Designing a nanobody against a DUF4252 protein

Our target is the DUF4252 domain-containing protein from Prevotella sp. oral taxon 376: MKTVMTIATLFLWWTMPSFAQKDLQIGQAFERFGRSKGCKLVVLNDAELKGYRLRVYKALTYKRLSGEVSEYLKADRKKARKIREVVAEGRITSGYYQMPSSQKGINRYILFANETDQSGALIYIEGTLESDDILKLCYGKR

Our starting nanobody, numbered sequentially like the target, is: QVQLVESGGGLVQAEGSLRLSCLVSGDVPILFIMGWYRQAPGKQREFVARIIIEDFIDYADSVRGRFTISKDNSKKTLYLQMGSLQPEDTAVYYCRLNLFGDYWGQGTQVTVSS

The two are predicted to dock like this:
Amino acid sequence: MKTVMTIATLFLWWTMPSFAQKDLQIGQAFERFGRSKGCKLVVLNDAELKGYRLRVYKALTYKRLSGEVSEYLKADRKKARKIREVVAEGRITSGYYQMPSSQKGINRYILFANETDQSGALIYIEGTLESDDILKLCYGKR
Amino acid sequence: QVQLVESGGGLVQAEGSLRLSCLVSGDVPILFIMGWYRQAPGKQREFVARIIIEDFIDYADSVRGRFTISKDNSKKTLYLQMGSLQPEDTAVYYCRLNLFGDYWGQGTQVTVSS
């Protein structure tokens, strides 16, 4: 009888570290820093915010990590449609990006803002909403 | 166009209180990051307090426990309640909004007499 349990050796691919994130490097920022001291991570799946349906909403607020967060964003930014960027003193201090999406009818957005003391926020939004709808989500009506 | 208009500055005695307001006008997003900064004569502008998103609040160590930042989204207004004021708090106070644009108010003078 053949040993079909060559599969026991397949489970050794545990030494195949991969980023469990999809195609976006900022996924690693959320995973790595989401439980860090001085940080707060909010994750909503299949949620409604201010009348808009969101498949995924992730918001990371951080202290003393803007440089590290920006490194993850750097690769993703190269593939983005840059809706807005703010530059101060030669540095990009905030940005609003639309990422390519392979899922029909699904749009993906990255928003970030960094403060001079290396605090800031990184937001990922995925859903059917358009880029102008993202700005309306940022209105804070109660 | 987004405009920020501060009010509530003035002259106050040491140990007194003052409440600053910042009205956001225009058809633009209310807040990703809102905050207060200040600049004393001969000094660099410095961070005082901010709100990130809805409820992540941060204070400079020099004001923690004495100042309270808050907002009222229905009025598009950011507040800074300043208590136990000291002469070292004398500065021009600026409101700031950072969301896909870096917006500053013109500032309001706060003077704390000894």

Every structure and binding outcome here is a computational prediction, not a measurement.

We begin with E54L/F56S, in the nanobody's CDR2. This variant is predicted to behave as a compromised binder, so the starting design remains the parent sequence. F56 lies against target K40, T61 and K63, while E54 only grazes target G140. The variant cannot be placed reliably on the target, and we cannot say which substitution is responsible.

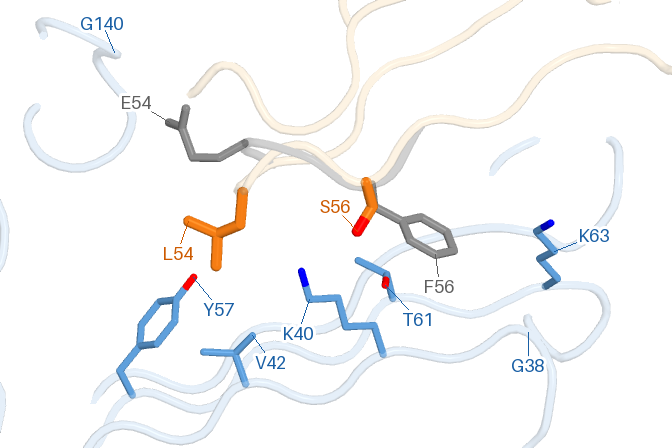
E54L/F56S is overlaid on the earlier pose near target K40, T61 and K63, with old side chains gray, new ones orange and target residues blue. Only one of the repeated predictions is pictured each time, with dashes for its possible hydrogen bonds; only those that persist from model to model count as bonds in the text.

Round two, I53V/L99S, presumably makes the binder superior to the parent sequence, and we carry both forward. In CDR2, the shorter V53 keeps target I123 but lets go of T61. In CDR3, S99 gives up the leucine's contact with target C138. Meanwhile CDR1 gains ground: V28 reaches target Y139, and L31 meets target L111 and F112. Smaller side chains may let the loops settle differently, though neither substitution can take the credit alone.

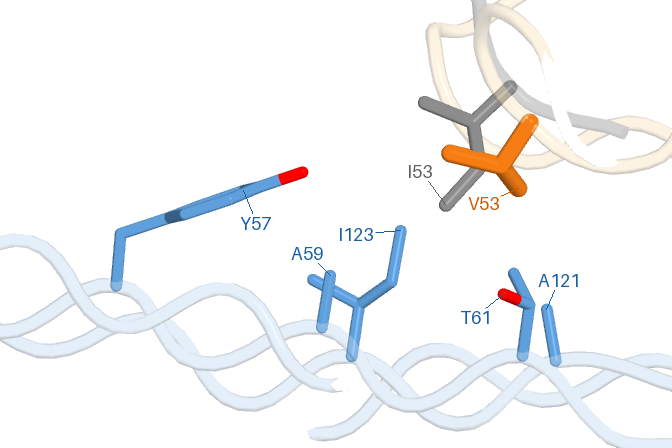
I53V is shown with target T61, A121 and I123.

Next comes F100L, in CDR3. Set against the parent sequence, it is a stronger predicted binder, and we keep it. The phenylalanine touches target R84, S94, G95, Y96 and L111, with a backbone hydrogen bond to S94. Leucine retains G95 and Y96 and makes a backbone hydrogen bond to R84 instead. A smaller hydrophobic group perhaps fits these strands more comfortably, even though it covers less of them.

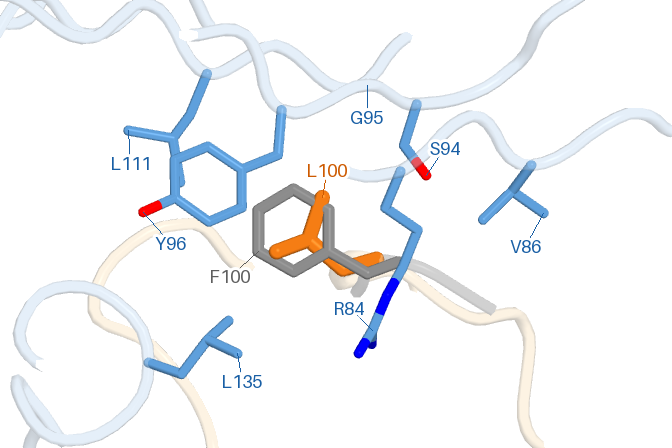
F100L is shown with target R84, S94, G95 and Y96.

Variant I52V, in CDR2, behaves in the prediction as a severely compromised binder, so I52 stays. The isoleucine rests on target T61 and G120, and with valine no convincing complex emerges. Glycine offers no side chain, so the binder may need isoleucine's extra carbon to reach that surface.

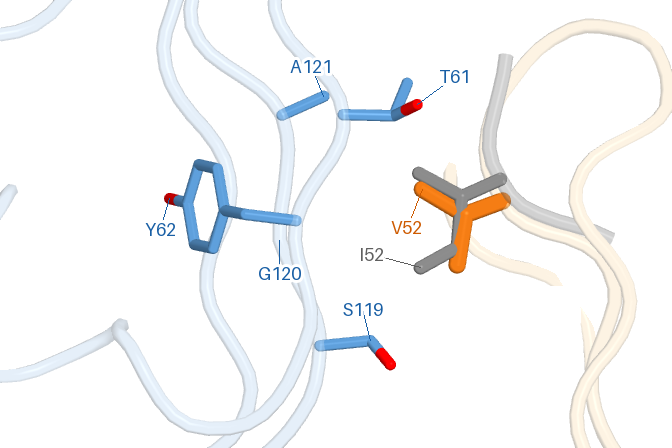
I52V is shown with target T61 and G120.

In CDR1, P29R/F32H presumably makes the binder far inferior, and we drop it. P29 brushes target L137 and C138, and F32 leans on target Y139, all in a helix. The variant has no dependable placement. Losing proline's rigidity or putting polar groups against this hydrophobic patch could each explain that.

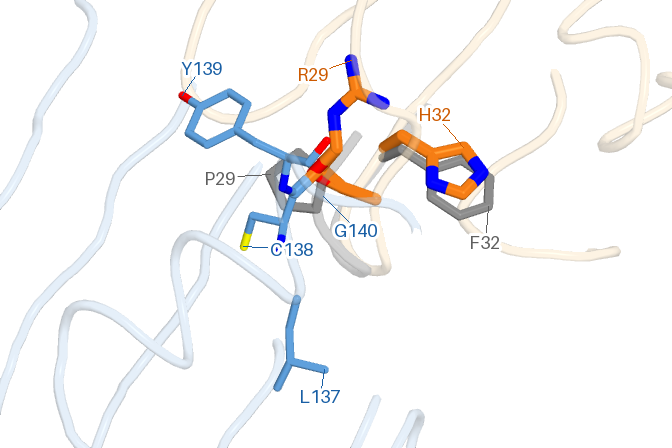
P29R/F32H is shown with target L137, C138 and Y139.

Round six is I30L/L100D, spanning CDR1 and CDR3. It is computed to be a much weaker binder, and the parent sequence stands. L30 preserves the isoleucine's packing and backbone hydrogen bond with target L137, and adds L49 and L111. D100 loses target G95 but keeps Y96 and forms a salt bridge with R84. These contacts do not explain the drop, although stripping water from an aspartate could be a hidden cost.

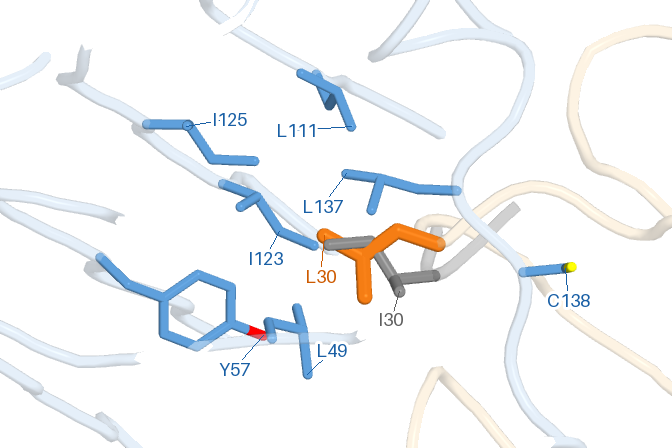
I30L is shown with target L49, L111 and L137.

Back in CDR2, variant D58P is modelled as a badly compromised binder and is set aside. D58 forms a salt bridge with target K63, despite the like charge of target D117 nearby. With proline, the binding arrangement becomes uncertain. Proline removes the charge, but it also restricts the backbone and removes its amide hydrogen, which may distort this stretch.

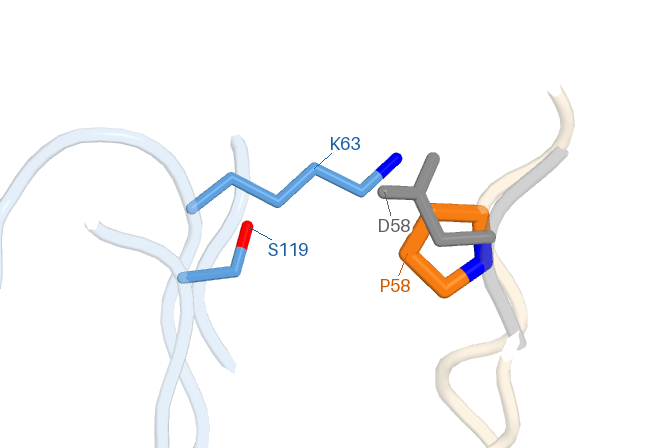
D58P is overlaid on the earlier pose beside target K63 and S119.

F56I/N98L presumably leaves the binder inferior to the parent sequence, so we take neither. I56 holds much of the ring's footprint but loses target G38 and Y62. In CDR3, N98 hydrogen bonds to target E115 and the backbone of N114, whereas L98 simply touches target A113. The salt bridge from binder D58 to target K63 also disappears. The lost polar contacts are plausible causes, but the substitutions are not separated.

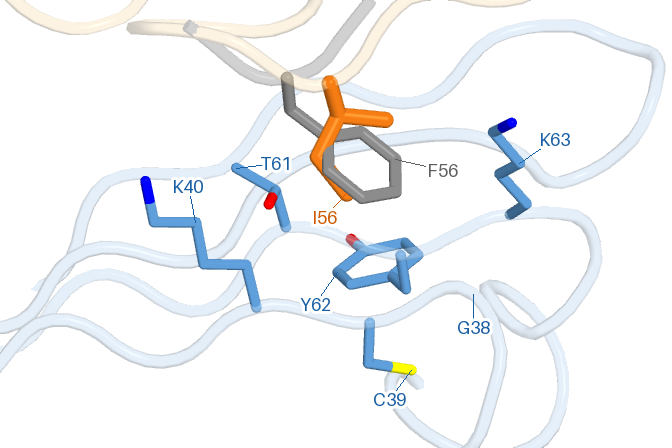
F56I is shown with target C39, K40, T61 and K63.

The I30V/E54P variant, set against the parent sequence, is a far weaker predicted binder, and we discard it. I30 holds target L137 through both packing and a backbone hydrogen bond, while E54 has no consistent partner at this stage. The variant yields no trustworthy complex. Valine may be too short, or proline may bend CDR2 unfavorably.

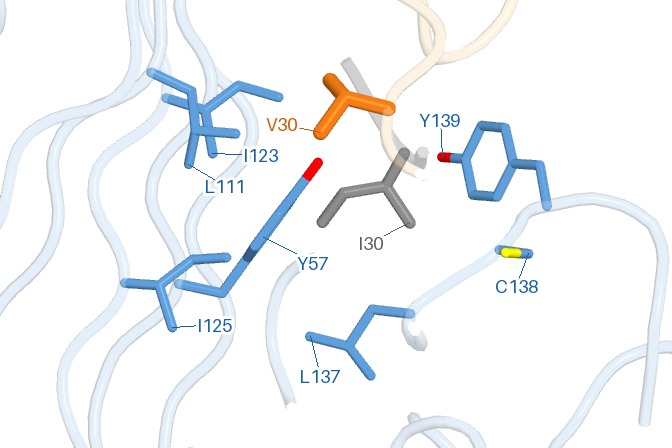
I30V is overlaid on the earlier pose near target L111, L137 and C138.

In round ten, variant V28I/F56S is predicted to behave as an improved binder, and it becomes the parent sequence. In CDR1, position 28 switches its backbone hydrogen bond from target Y139 to K50. S56 keeps only target T61 from the ring's broad footprint. Elsewhere, binder D27, P29 and I33 gain target G140, C138 and N114 respectively, while binder F32 leaves target Y139 and binder D55 loses its salt bridge to target K40. The benefit may lie in this redistribution. Notice that F56S also appeared in round one: its companion substitution or the surrounding sequence evidently matters.

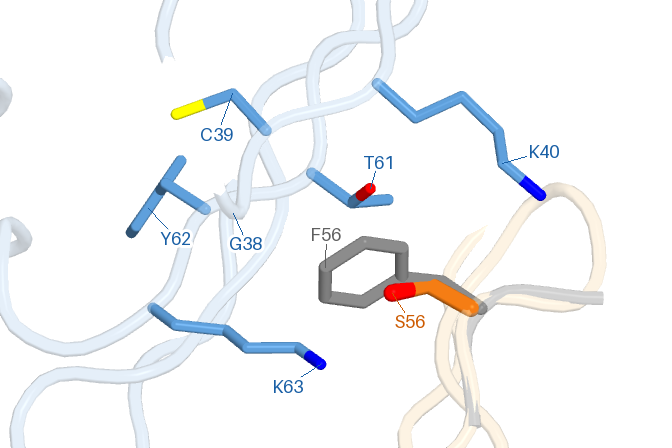
F56S is shown with target K40, T61, Y62 and K63.

I28T presumably makes the binder far inferior, so we retain I28. Threonine loses the backbone hydrogen bond to target K50 and finds no lasting replacement. Binder D27 also leaves target G140, and binder L100 leaves target Y139. I infer that a hydrophobic side chain here helps position both CDR1 and CDR3.

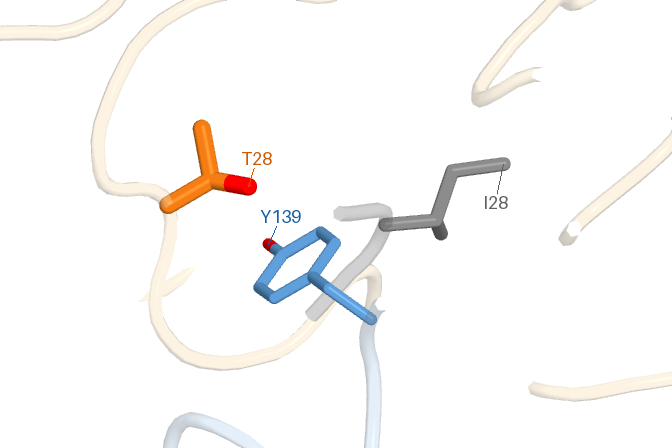
I28T is shown near target Y139, with the old binder overlaid on the new pose.

Now consider V53W/S56N, in CDR2. It is expected to bind much more weakly than the parent sequence, and we leave it behind. V53 nestles against target A121 and I123; tryptophan reaches T61, I123 and C138 and hydrogen bonds to Y57. N56 adds hydrogen bonds to target G38 and T61. But the nanobody shifts, and CDR1 trades its contacts at D27, I28 and P29 for new ones at L31 and F32. The bulky ring may be forcing a poorer fit.

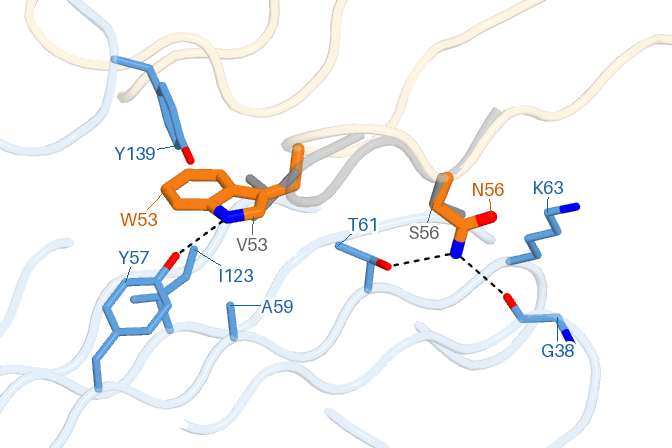
V53W/S56N is shown with target G38, Y57, T61 and I123.

Variant I33N, in CDR1, is modelled as a severely compromised binder, and I33 stays. Isoleucine lies along target A113, N114 and E115, while the asparagine variant has no credible docking. A polar amide is probably a poor replacement for hydrophobic packing along this strand.

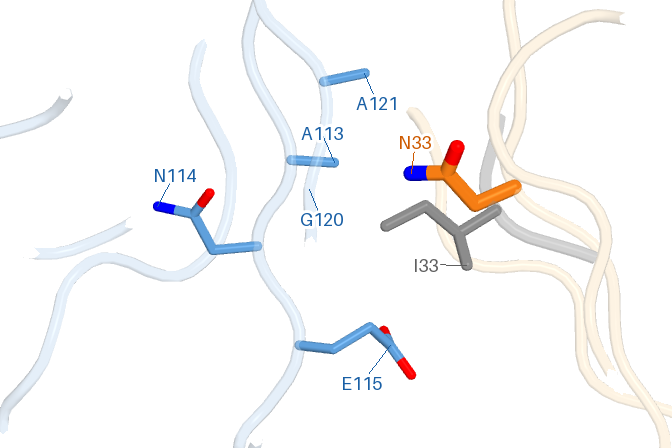
I33N is overlaid on the earlier pose beside target A113, N114 and E115.

D58N presumably puts the binder on par with the parent sequence, which we leave unchanged. The salt bridge to target K63 gives way to a hydrogen bond with target S119. So the charge appears dispensable, suggesting that proline's trouble here came from its backbone constraint or its lack of any polar group.

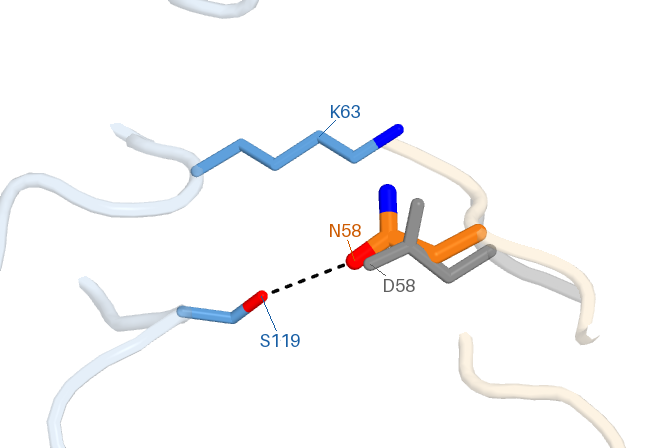
D58N is shown with target K63 and S119.

The E54F/L100I variant is a much weaker binder in the prediction, and we pass on it. By now E54 touches target V42 and hydrogen bonds to Y57, with a backbone bond to K40. F54 replaces the Y57 bond with packing against target Y57 and A59. I100 keeps target Y96, C138 and Y139 but exchanges S94 and G95 for L111. Binder V53 also loses target A121 and I123. Either the larger ring or isoleucine's branching near the backbone could disturb the fit.

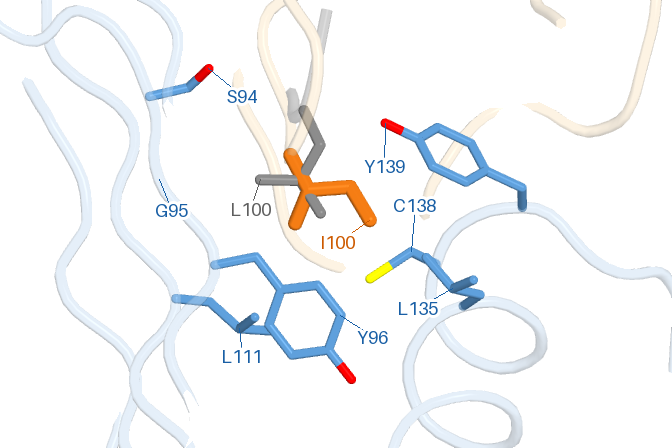
L100I is shown with target S94, G95, Y96, L111 and Y139.

Variant I30K/S56D is predicted to behave as a heavily compromised binder and is not adopted. K30 leaves target L49 and L137, moving its backbone hydrogen bond to C138. D56 keeps target T61 and gains a salt bridge with K63. However, binder I28 loses target K50, and binder L31 loses target F112 and A113. A charge at a hydrophobic site may be displacing CDR1, though D56 could contribute too.

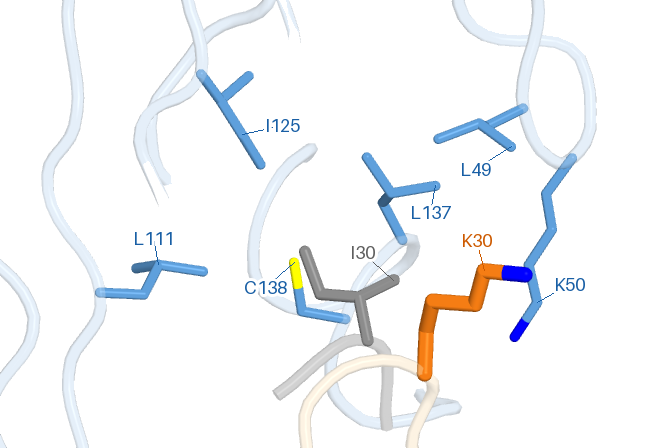
I30K is shown with target L49, L137 and C138.

Our best design therefore carries V28I/I53V/F56S/L99S/F100L. It has a confidently modelled interface and is predicted to bind far better than the start: QVQLVESGGGLVQAEGSLRLSCLVSGDIPILFIMGWYRQAPGKQREFVARIIVEDSIDYADSVRGRFTISKDNSKKTLYLQMGSLQPEDTAVYYCRLNSLGDYWGQGTQVTVSS

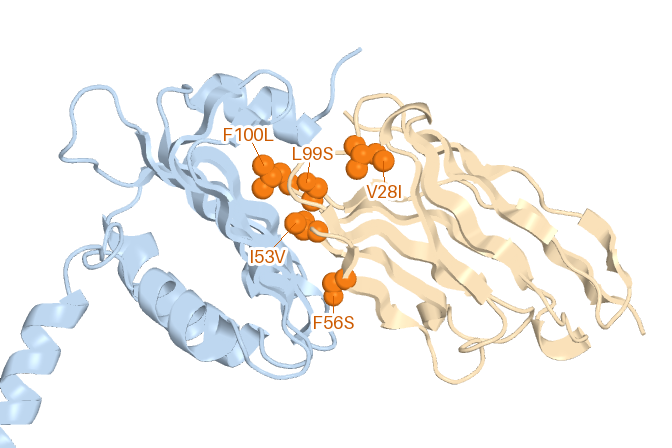
The whole final complex shows the target in pale blue, the binder in pale orange and the substituted side chains as orange spheres.

So what does this target want? In CDR1, the predictions favor hydrophobic side chains: I30 against target L49 and L137, L31 against target L111 through A113, and I33 along target A113 through E115, with I28 bonded through the backbone to target K50. In CDR2, they favor isoleucine at 52 against target T61, a compact valine at 53 against target A121 and I123, and E54 bonded to target Y57. Serine suffices at 56, and either aspartate or asparagine serves at 58. In CDR3, they favor leucine at 100, spanning target S94 through Y96 and the helix at C138 and Y139.

The favored design also keeps a polar center, where binder Y37, R50, R96 and N98 all engage target E115, although only N98 was ever varied. The predictions argue against polar residues at 28 and 33, shortening at 52 and proline at 58. Less certainly, because the substitutions came in pairs, they discourage charge at 30 or 100 and bulky rings at 53 or 54, even when these bring new contacts.